An antibody Fv against a ribbon-helix-helix domain-containing protein

The target is a ribbon-helix-helix domain-containing protein, represented by this sequence: MIQGKEPREGAQSIAIDPFVSGFDMQLARPLSRSIRLNGFATCLRLERVYWEILGDMAQLNNCSINTLLSHVDREVHLRHGGVRNFSGLVRVVCVVHSLKEAGMEVVQRHWRETPQ

The starting antibody Fv is: VH: EVQLLESGGGLVQPGGSLRLSCAASGFTFSSFIMSWVRQAPGKGLEWVSSIDDDGENTYYADSVKGRFTISRDNSKNTLYLQMNSLRAEDTAVYYCARLEATASSSPADQAVWGQGTTVTVSS VL: QAVLTQPASLSASPGASASLTCTLRSGISVFFPLIYWYQQKPGSPPQYLLRYRSDSSKQQGSGVPSRFSGSKDASANAGILLISGLQSEDEADYYCMISKDNISVFGGGTKLTVL

Predicted structure:
Amino acid sequence: MIQGKEPREGAQSIAIDPFVSGFDMQLARPLSRSIRLNGFATCLRLERVYWEILGDMAQLNNCSINTLLSHVDREVHLRHGGVRNFSGLVRVVCVVHSLKEAGMEVVQRHWRETPQ
Amino acid sequence: EVQLLESGGGLVQPGGSLRLSCAASGFTFSSFIMSWVRQAPGKGLEWVSSIDDDGENTYYADSVKGRFTISRDNSKNTLYLQMNSLRAEDTAVYYCARLEATASSSPADQAVWGQGTTVTVSS
Amino acid sequence: QAVLTQPASLSASPGASASLTCTLRSGISVFFPLIYWYQQKPGSPPQYLLRYRSDSSKQQGSGVPSRFSGSKDASANAGILLISGLQSEDEADYYCMISKDNISVFGGGTKLTVL
């Protein structure tokens, strides 16, 4: 007889307390910034953590966030005909960048063989 | 070949002004953030100012804020530093720099420094 | 309180290794920033050596020998430039630099003597 792994009712909570108690809620604050995308002024609203990640990406490429976002916009139009949710695409780009930079085990398990 | 060539340095009295120029060649100047870094005689490097690739945003060290103005003319591949209200402690070699590299390992995308131009502020 | 602190001088023998430290001010974790390293020889402008954040986020400058490498010592809150197999031409001043919010800061520099 296989025992269920379901927690008893009221016996266990999800252990996110260290995550929440150590988490900077200001990272989740939405910020709107005026940006110029390929000559067009627009307003982009992203949570603060994504603006920080975009800043990091821009630094790694020695360019401005405007230039980085213009590149993303141009490439998605060239390769995929655009997207309906540009903010959503930008958030995904930020997450993928952060996983690569952290050497995240899930993203890199398949490719963990590195030269010594 | 990537080159940065500074000019406009000289001797100036306290309270005076100078305008430094930096002529860039061998790379797409308008694609990169550019910086000024100074080095006083016998001292270390001090970041002075940076300007975004499109010129929209500028950044300054606290020691020069309000006195120095960085600018660029992307049509002329030229970086500028207008220095006003000069003080003796501004005496230094001023370097034009593409201070950071890109993710590319190409020699054209490396951090690069000019040879510097000397500014002397003395009464 | 300096943002980045480097020892003023360091000496090491030819063929040995030198470990140059760049210590961040209390309140700034060494884990996050991308640390740039520059070499400056007398009478010359600085030259880019490498940048390091982690083993998955690093870059060697073009033409810079592999005996130059970057790392971090989390317990010391410091970036490290390691120079192995020291040669006489490695005698120079070495600067670290970080940027945050488009503000750049250099360390005070370390004069490395090879003898």

All structures and binding outcomes described here are predicted by computation, and none comes from an experiment.

The first step puts methionine in place of H:Ala103 and proline in place of H:Ala111, both in CDR-H3 (H: and L: mark the antibody's heavy and light chains, each numbered sequentially, and target residues have no prefix). The pair is disfavored by the calculation. H:Ala103 has a backbone-to-backbone hydrogen bond with Leu60 in a target helix, while H:Ala111 makes no lasting contact. The variant cannot be placed reliably on the target, so its contacts cannot show which mutation is responsible. The starting sequence remains the working design.

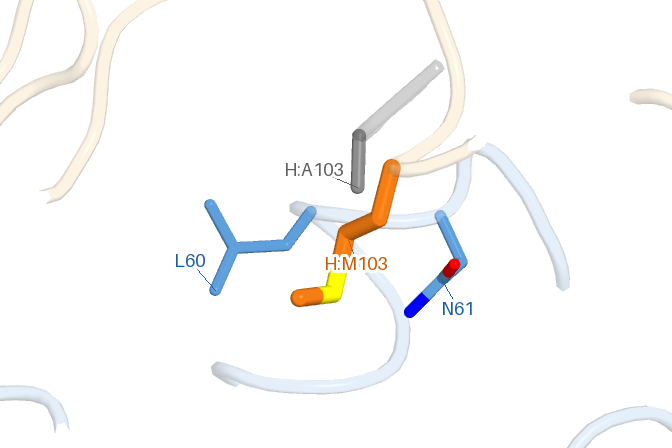
Methionine in place of H:Ala103, with the old side chain in gray, the new one in orange, and target residues Leu60 and Asn61 in blue. Only one of the repeated predictions is pictured each time, with dashes for its possible hydrogen bonds; a bond that most other predictions lack is treated as absent in the text.

Proline in place of H:Ser105, also in CDR-H3, leaves computed binding about level. Neither residue holds a contact with the target. Proline can stiffen a loop by restricting its backbone, but any such effect brings no evident benefit here, and the serine stays.

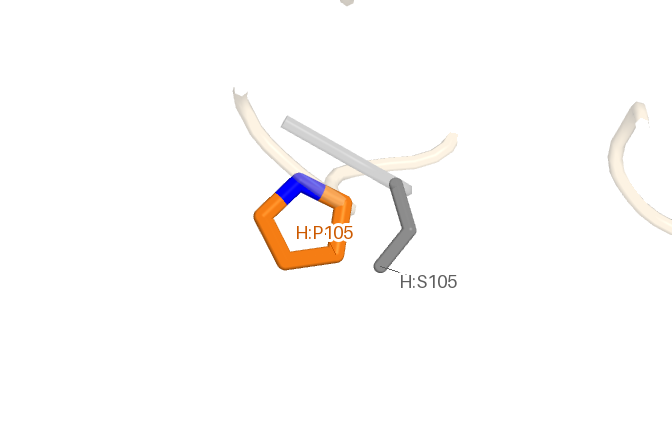
Proline in place of H:Ser105, with no target residue near enough to draw.

Further along the loop, proline in place of H:Ala108 is roughly equivalent by the score. This position also lacks a steady partner before and after. L:Leu34 in CDR-L1 picks up packing against Gln59, apparently to little effect, and the mutation is not kept.

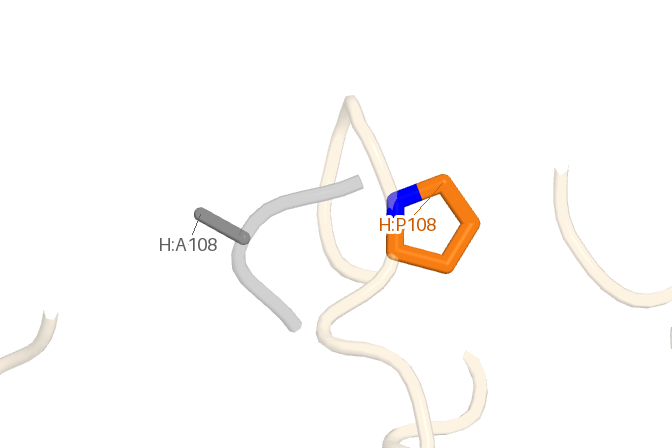
Proline in place of H:Ala108, with the earlier binder overlaid on the new pose and no target residue within drawing range.

The next step combines methionine in place of H:Ala103 with asparagine in place of H:Asp109. Computed binding goes up. H:Met103 preserves the backbone hydrogen bond to Leu60 and adds packing against Leu60 and Asn61, as suits a long, flexible, nonpolar side chain lying along a helix. L:Leu34 again meets Gln59. Position H:109 loses a negative charge but has no persistent target contact in either form. The methionine offers the more visible explanation, although its share is not isolated. Its presence here also casts suspicion on H:Pro111 in the first step. Both mutations enter the working design.

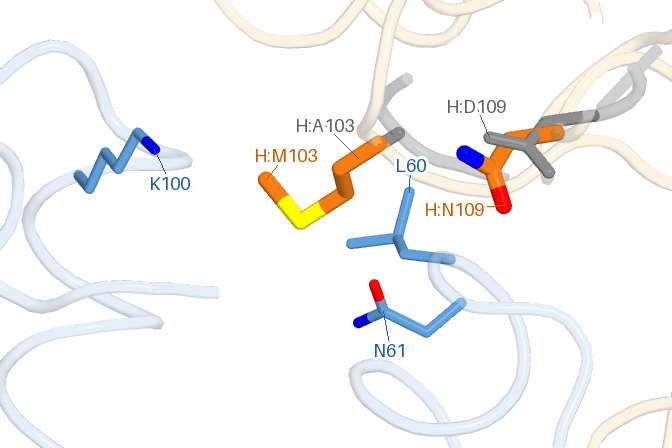
Methionine in place of H:Ala103 and asparagine in place of H:Asp109, shown with target residues Leu60, Asn61 and Lys100.

In CDR-H1, phenylalanine in place of H:Ile33 is predicted to diminish binding. The isoleucine rests against Asn62 and Cys63 in a target loop, and its backbone is hydrogen-bonded to that of Asn62. With phenylalanine, no dependable bound arrangement emerges. A rigid aromatic ring may be too bulky where the two backbones approach so closely. The isoleucine is retained.

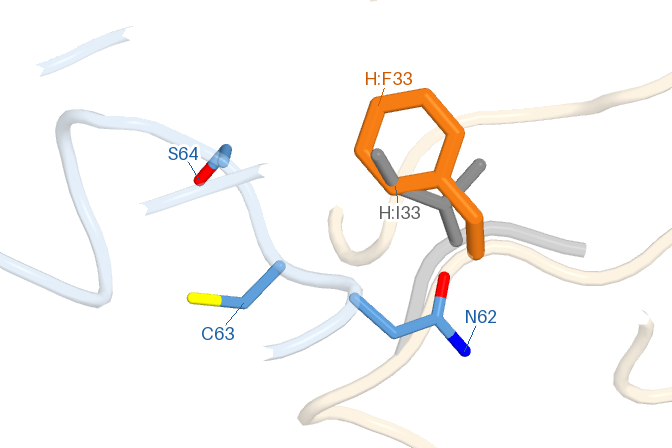
Phenylalanine in place of H:Ile33, beside target residues Asn62, Cys63 and Ser64.

Tyrosine in place of H:Ser31, in the same loop, is favored by the calculation. The serine only grazes Asn62 and Cys63. The tyrosine's contacts are also faint, but they extend to Thr67 and Arg74 on a target helix. Elsewhere, the backbones of H:Ile33 and H:Met103 gain hydrogen bonds to Asn62 and Asn61 respectively, while H:Glu100 and L:Leu34 lose their packing against Gln59. The benefit may come from the longer reach, from a small resettling of the interface, or from both. The working design takes on H:Tyr31.

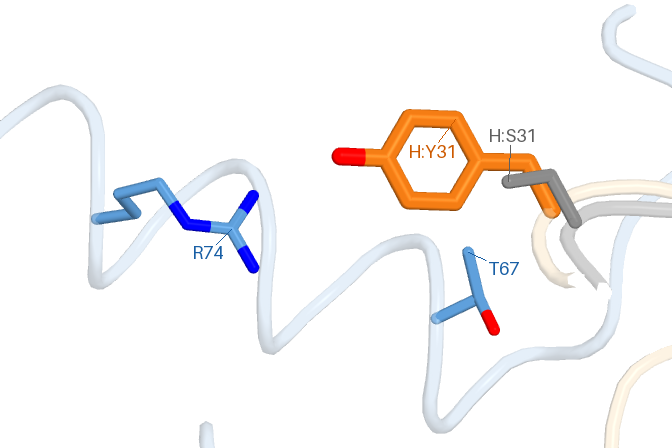
Tyrosine in place of H:Ser31, with target residues Thr67 and Arg74.

Glutamate in place of H:Phe32 is then paired with proline in place of L:Leu34, and computed binding goes down sharply. In the working design, the phenylalanine lies against Asn62 and the leucine against Leu60. The variant has no trustworthy pose to compare with these. One mutation trades an aromatic face for a charge that is costly to bury, and the other shortens a hydrophobic side chain while constraining the backbone. Either could do the damage, and neither is carried forward.

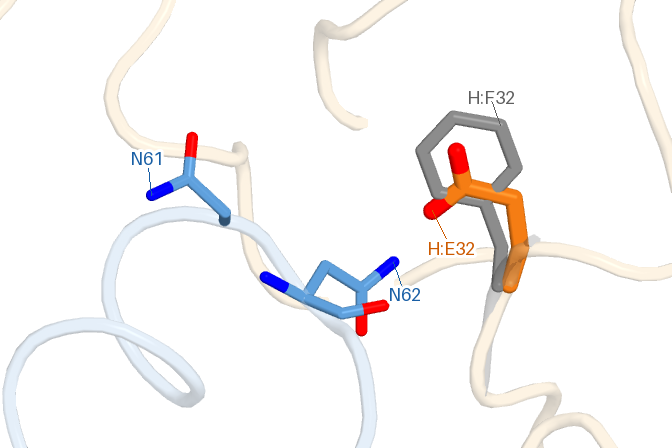
Glutamate in place of H:Phe32, with the variant overlaid on the earlier design's pose near target residues Asn61 and Asn62.

Arginine in place of H:Glu100, in CDR-H3, is predicted to boost binding. At this stage the glutamate touches Asn62 and hydrogen-bonds to it through the antibody backbone. Arginine keeps these interactions, adds a side-chain hydrogen bond to Asn62 and packs against Gln59. Its long aliphatic stem and hydrogen-donating tip seem well matched to these neutral amides. H:Tyr31 also forms a hydrogen bond to Arg74, so part of the gain may arise away from the mutation. H:Arg100 joins the working design.

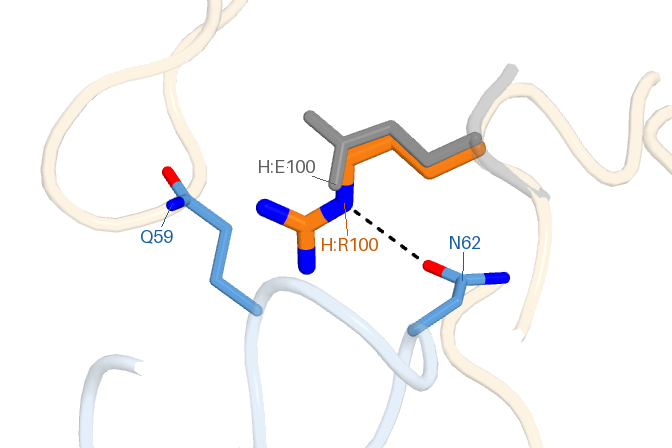
Arginine in place of H:Glu100, next to target residues Gln59 and Asn62.

With glycine in place of L:Ser57 in CDR-L2, the design is inferior by the score. The serine hydrogen-bonds to Glu101, whereas glycine hardly reaches it. Losing a hydroxyl that partners the carboxylate is the likely cost, perhaps along with a looser loop. The serine stays.

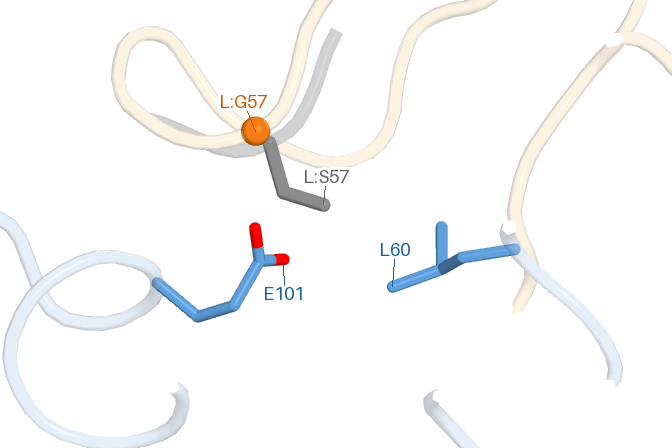
Glycine in place of L:Ser57, shown with target residues Leu60 and Glu101.

Leucine in place of L:Phe32, in CDR-L1, is neither favored nor disfavored by the calculation. Neither side chain engages the target consistently. The hydrogen bond from H:Tyr31 to Arg74 disappears without a clear penalty, which suggests that it contributes little by itself. The working design is unchanged.

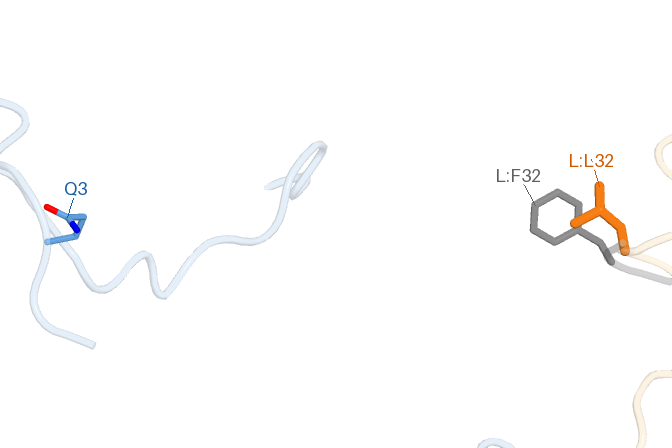
Leucine in place of L:Phe32, with target residue Gln3.

Another step introduces glutamine in place of H:Arg100 and alanine in place of H:Met103. Computed binding goes down. Both positions keep their backbone hydrogen bonds, and the glutamine still touches Asn62. However, it lacks arginine's side-chain hydrogen bond to that residue and the contact with Gln59. Alanine gives up the packing that methionine by now makes against Leu60, Asn61 and His97, and the link from H:Tyr31 to Arg74 is lost too. The side chains thus appear to supply something beyond the backbone bonds, although the cost cannot be divided between them. Both mutations are discarded.

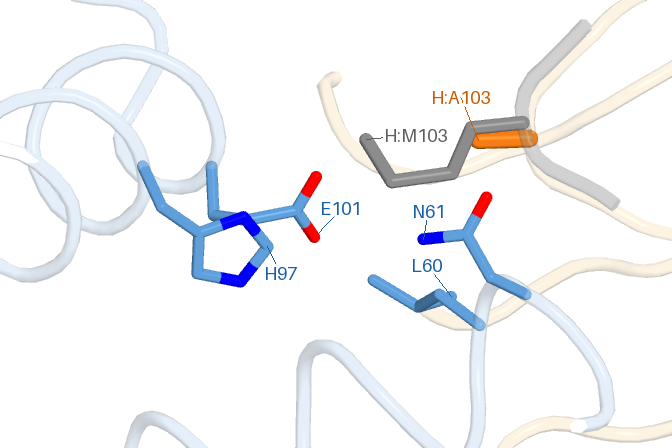
Alanine in place of H:Met103, among target residues Leu60, Asn61, His97 and Glu101.

Phenylalanine in place of H:Arg100, together with glycine in place of H:Met103, is strongly disfavored by the calculation. The ring still covers Gln59 and Asn62, and the backbone bond to Asn62 survives, but phenylalanine has no donor to replace arginine's side-chain hydrogen bond. Glycine loses both the packing and the backbone bonds of methionine and merely brushes Leu60.

The antibody also shifts on the target. New contacts join H:Asp52 to Ser64 and H:Asp53 to Cys63, and L:Tyr36 hydrogen-bonds to Gln59. Meanwhile H:Asp53 stops packing against Ser64, and the hydrogen bonds from H:Tyr31 to Arg74 and from L:Arg51 to the Leu60 backbone break. Flexible glycine may release an anchor that alanine could still hold, but the phenylalanine may also contribute. The working design keeps its arginine and methionine.

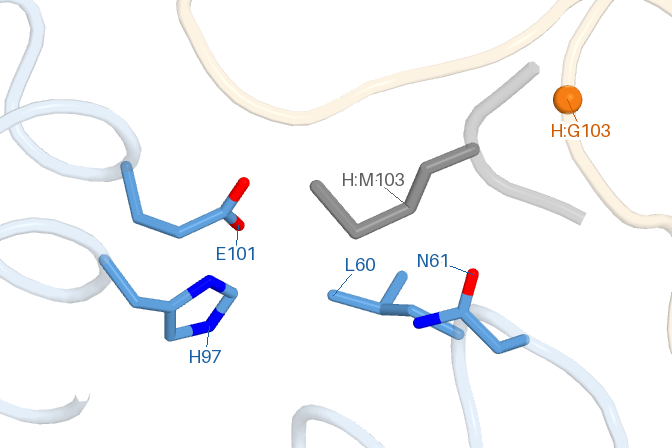
Glycine in place of H:Met103, with target residues Leu60, Asn61, His97 and Glu101.

Methionine in place of H:Ile33 and lysine in place of L:Ser57 together give a design that is far inferior by the score. The lysine exchanges serine's hydrogen bond for a salt bridge with Glu101 and lies against both that residue and Leu60. The methionine keeps the backbone bonds to Asn62 but loses isoleucine's packing against Asn62 and Cys63. That loss would fit a preference for a compact, branched side chain at H:33, as the phenylalanine result also suggests. Yet confining and desolvating a lysine has a price of its own, so the cause remains unresolved. Neither mutation is adopted.

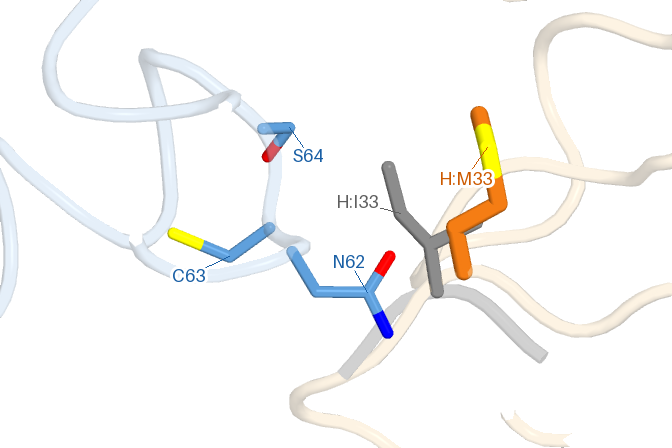
Methionine in place of H:Ile33, beside target residues Asn62, Cys63 and Ser64.

Asparagine in place of L:Ser56, in CDR-L2, is predicted to leave binding much as it is. The serine's hydrogen bond to the backbone of Glu101 gives way to packing against Gly103. The exchange appears about even, and the serine is retained.

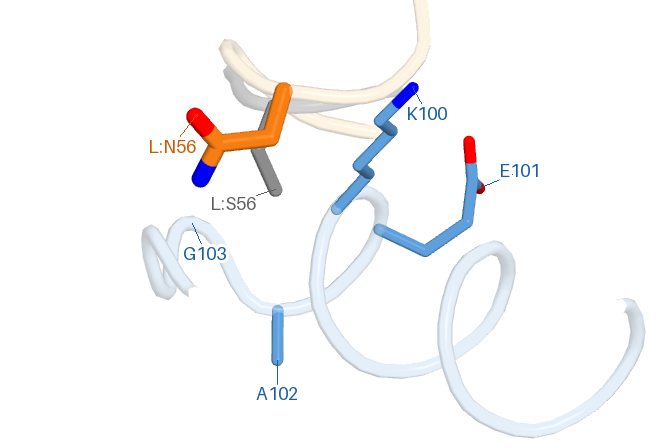
Asparagine in place of L:Ser56, near target residues Lys100, Glu101, Ala102 and Gly103.

The best design overall is the working design carrying H:Tyr31, H:Arg100, H:Met103 and H:Asn109. It is far superior to the starting antibody by the score, and its interface is predicted with confidence.

Its sequence is: VH: EVQLLESGGGLVQPGGSLRLSCAASGFTFSYFIMSWVRQAPGKGLEWVSSIDDDGENTYYADSVKGRFTISRDNSKNTLYLQMNSLRAEDTAVYYCARLRATMSSSPANQAVWGQGTTVTVSS VL: QAVLTQPASLSASPGASASLTCTLRSGISVFFPLIYWYQQKPGSPPQYLLRYRSDSSKQQGSGVPSRFSGSKDASANAGILLISGLQSEDEADYYCMISKDNISVFGGGTKLTVL

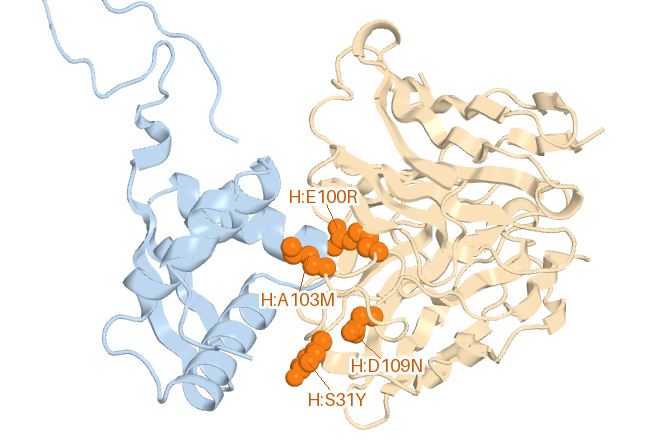
The whole final complex, with the target in pale blue, the binder in pale orange and the side chains that differ from the start as orange spheres.

Against this target, the predictions favor a binder that grips the helix end and loop from Gln59 to Ser64 through backbone hydrogen bonds reinforced by well-fitted side chains. They prefer branched isoleucine at H:33, a long hydrogen-bond donor such as arginine at H:100, and a flexible nonpolar residue such as methionine at H:103, though the methionine is never tested alone. Tyrosine at H:31 extends the contact toward Thr67 and Arg74.

Around this center, H:Phe32, H:Thr102 and L:Leu34 provide packing, H:Asp53 hydrogen-bonds to Ser64 and Thr67, and the framework residue L:Arg51 holds the Leu60 backbone. L:Arg53 forms salt bridges with Asp56 and Glu101. These supporting roles are read from the modelled structure, while the value of a small hydroxyl at L:57, facing Glu101, has the backing of a single mutation.

The predictions argue against an aromatic ring at H:33 and glycine at L:57. Less directly, paired mutations warn against trimming H:103, putting proline at H:111, or giving up the packing at H:32, H:33 and L:34. Single mutations at positions without steady target contact bring no computed gain, and a new salt bridge is no assurance of better predicted binding when central packing is lost alongside it.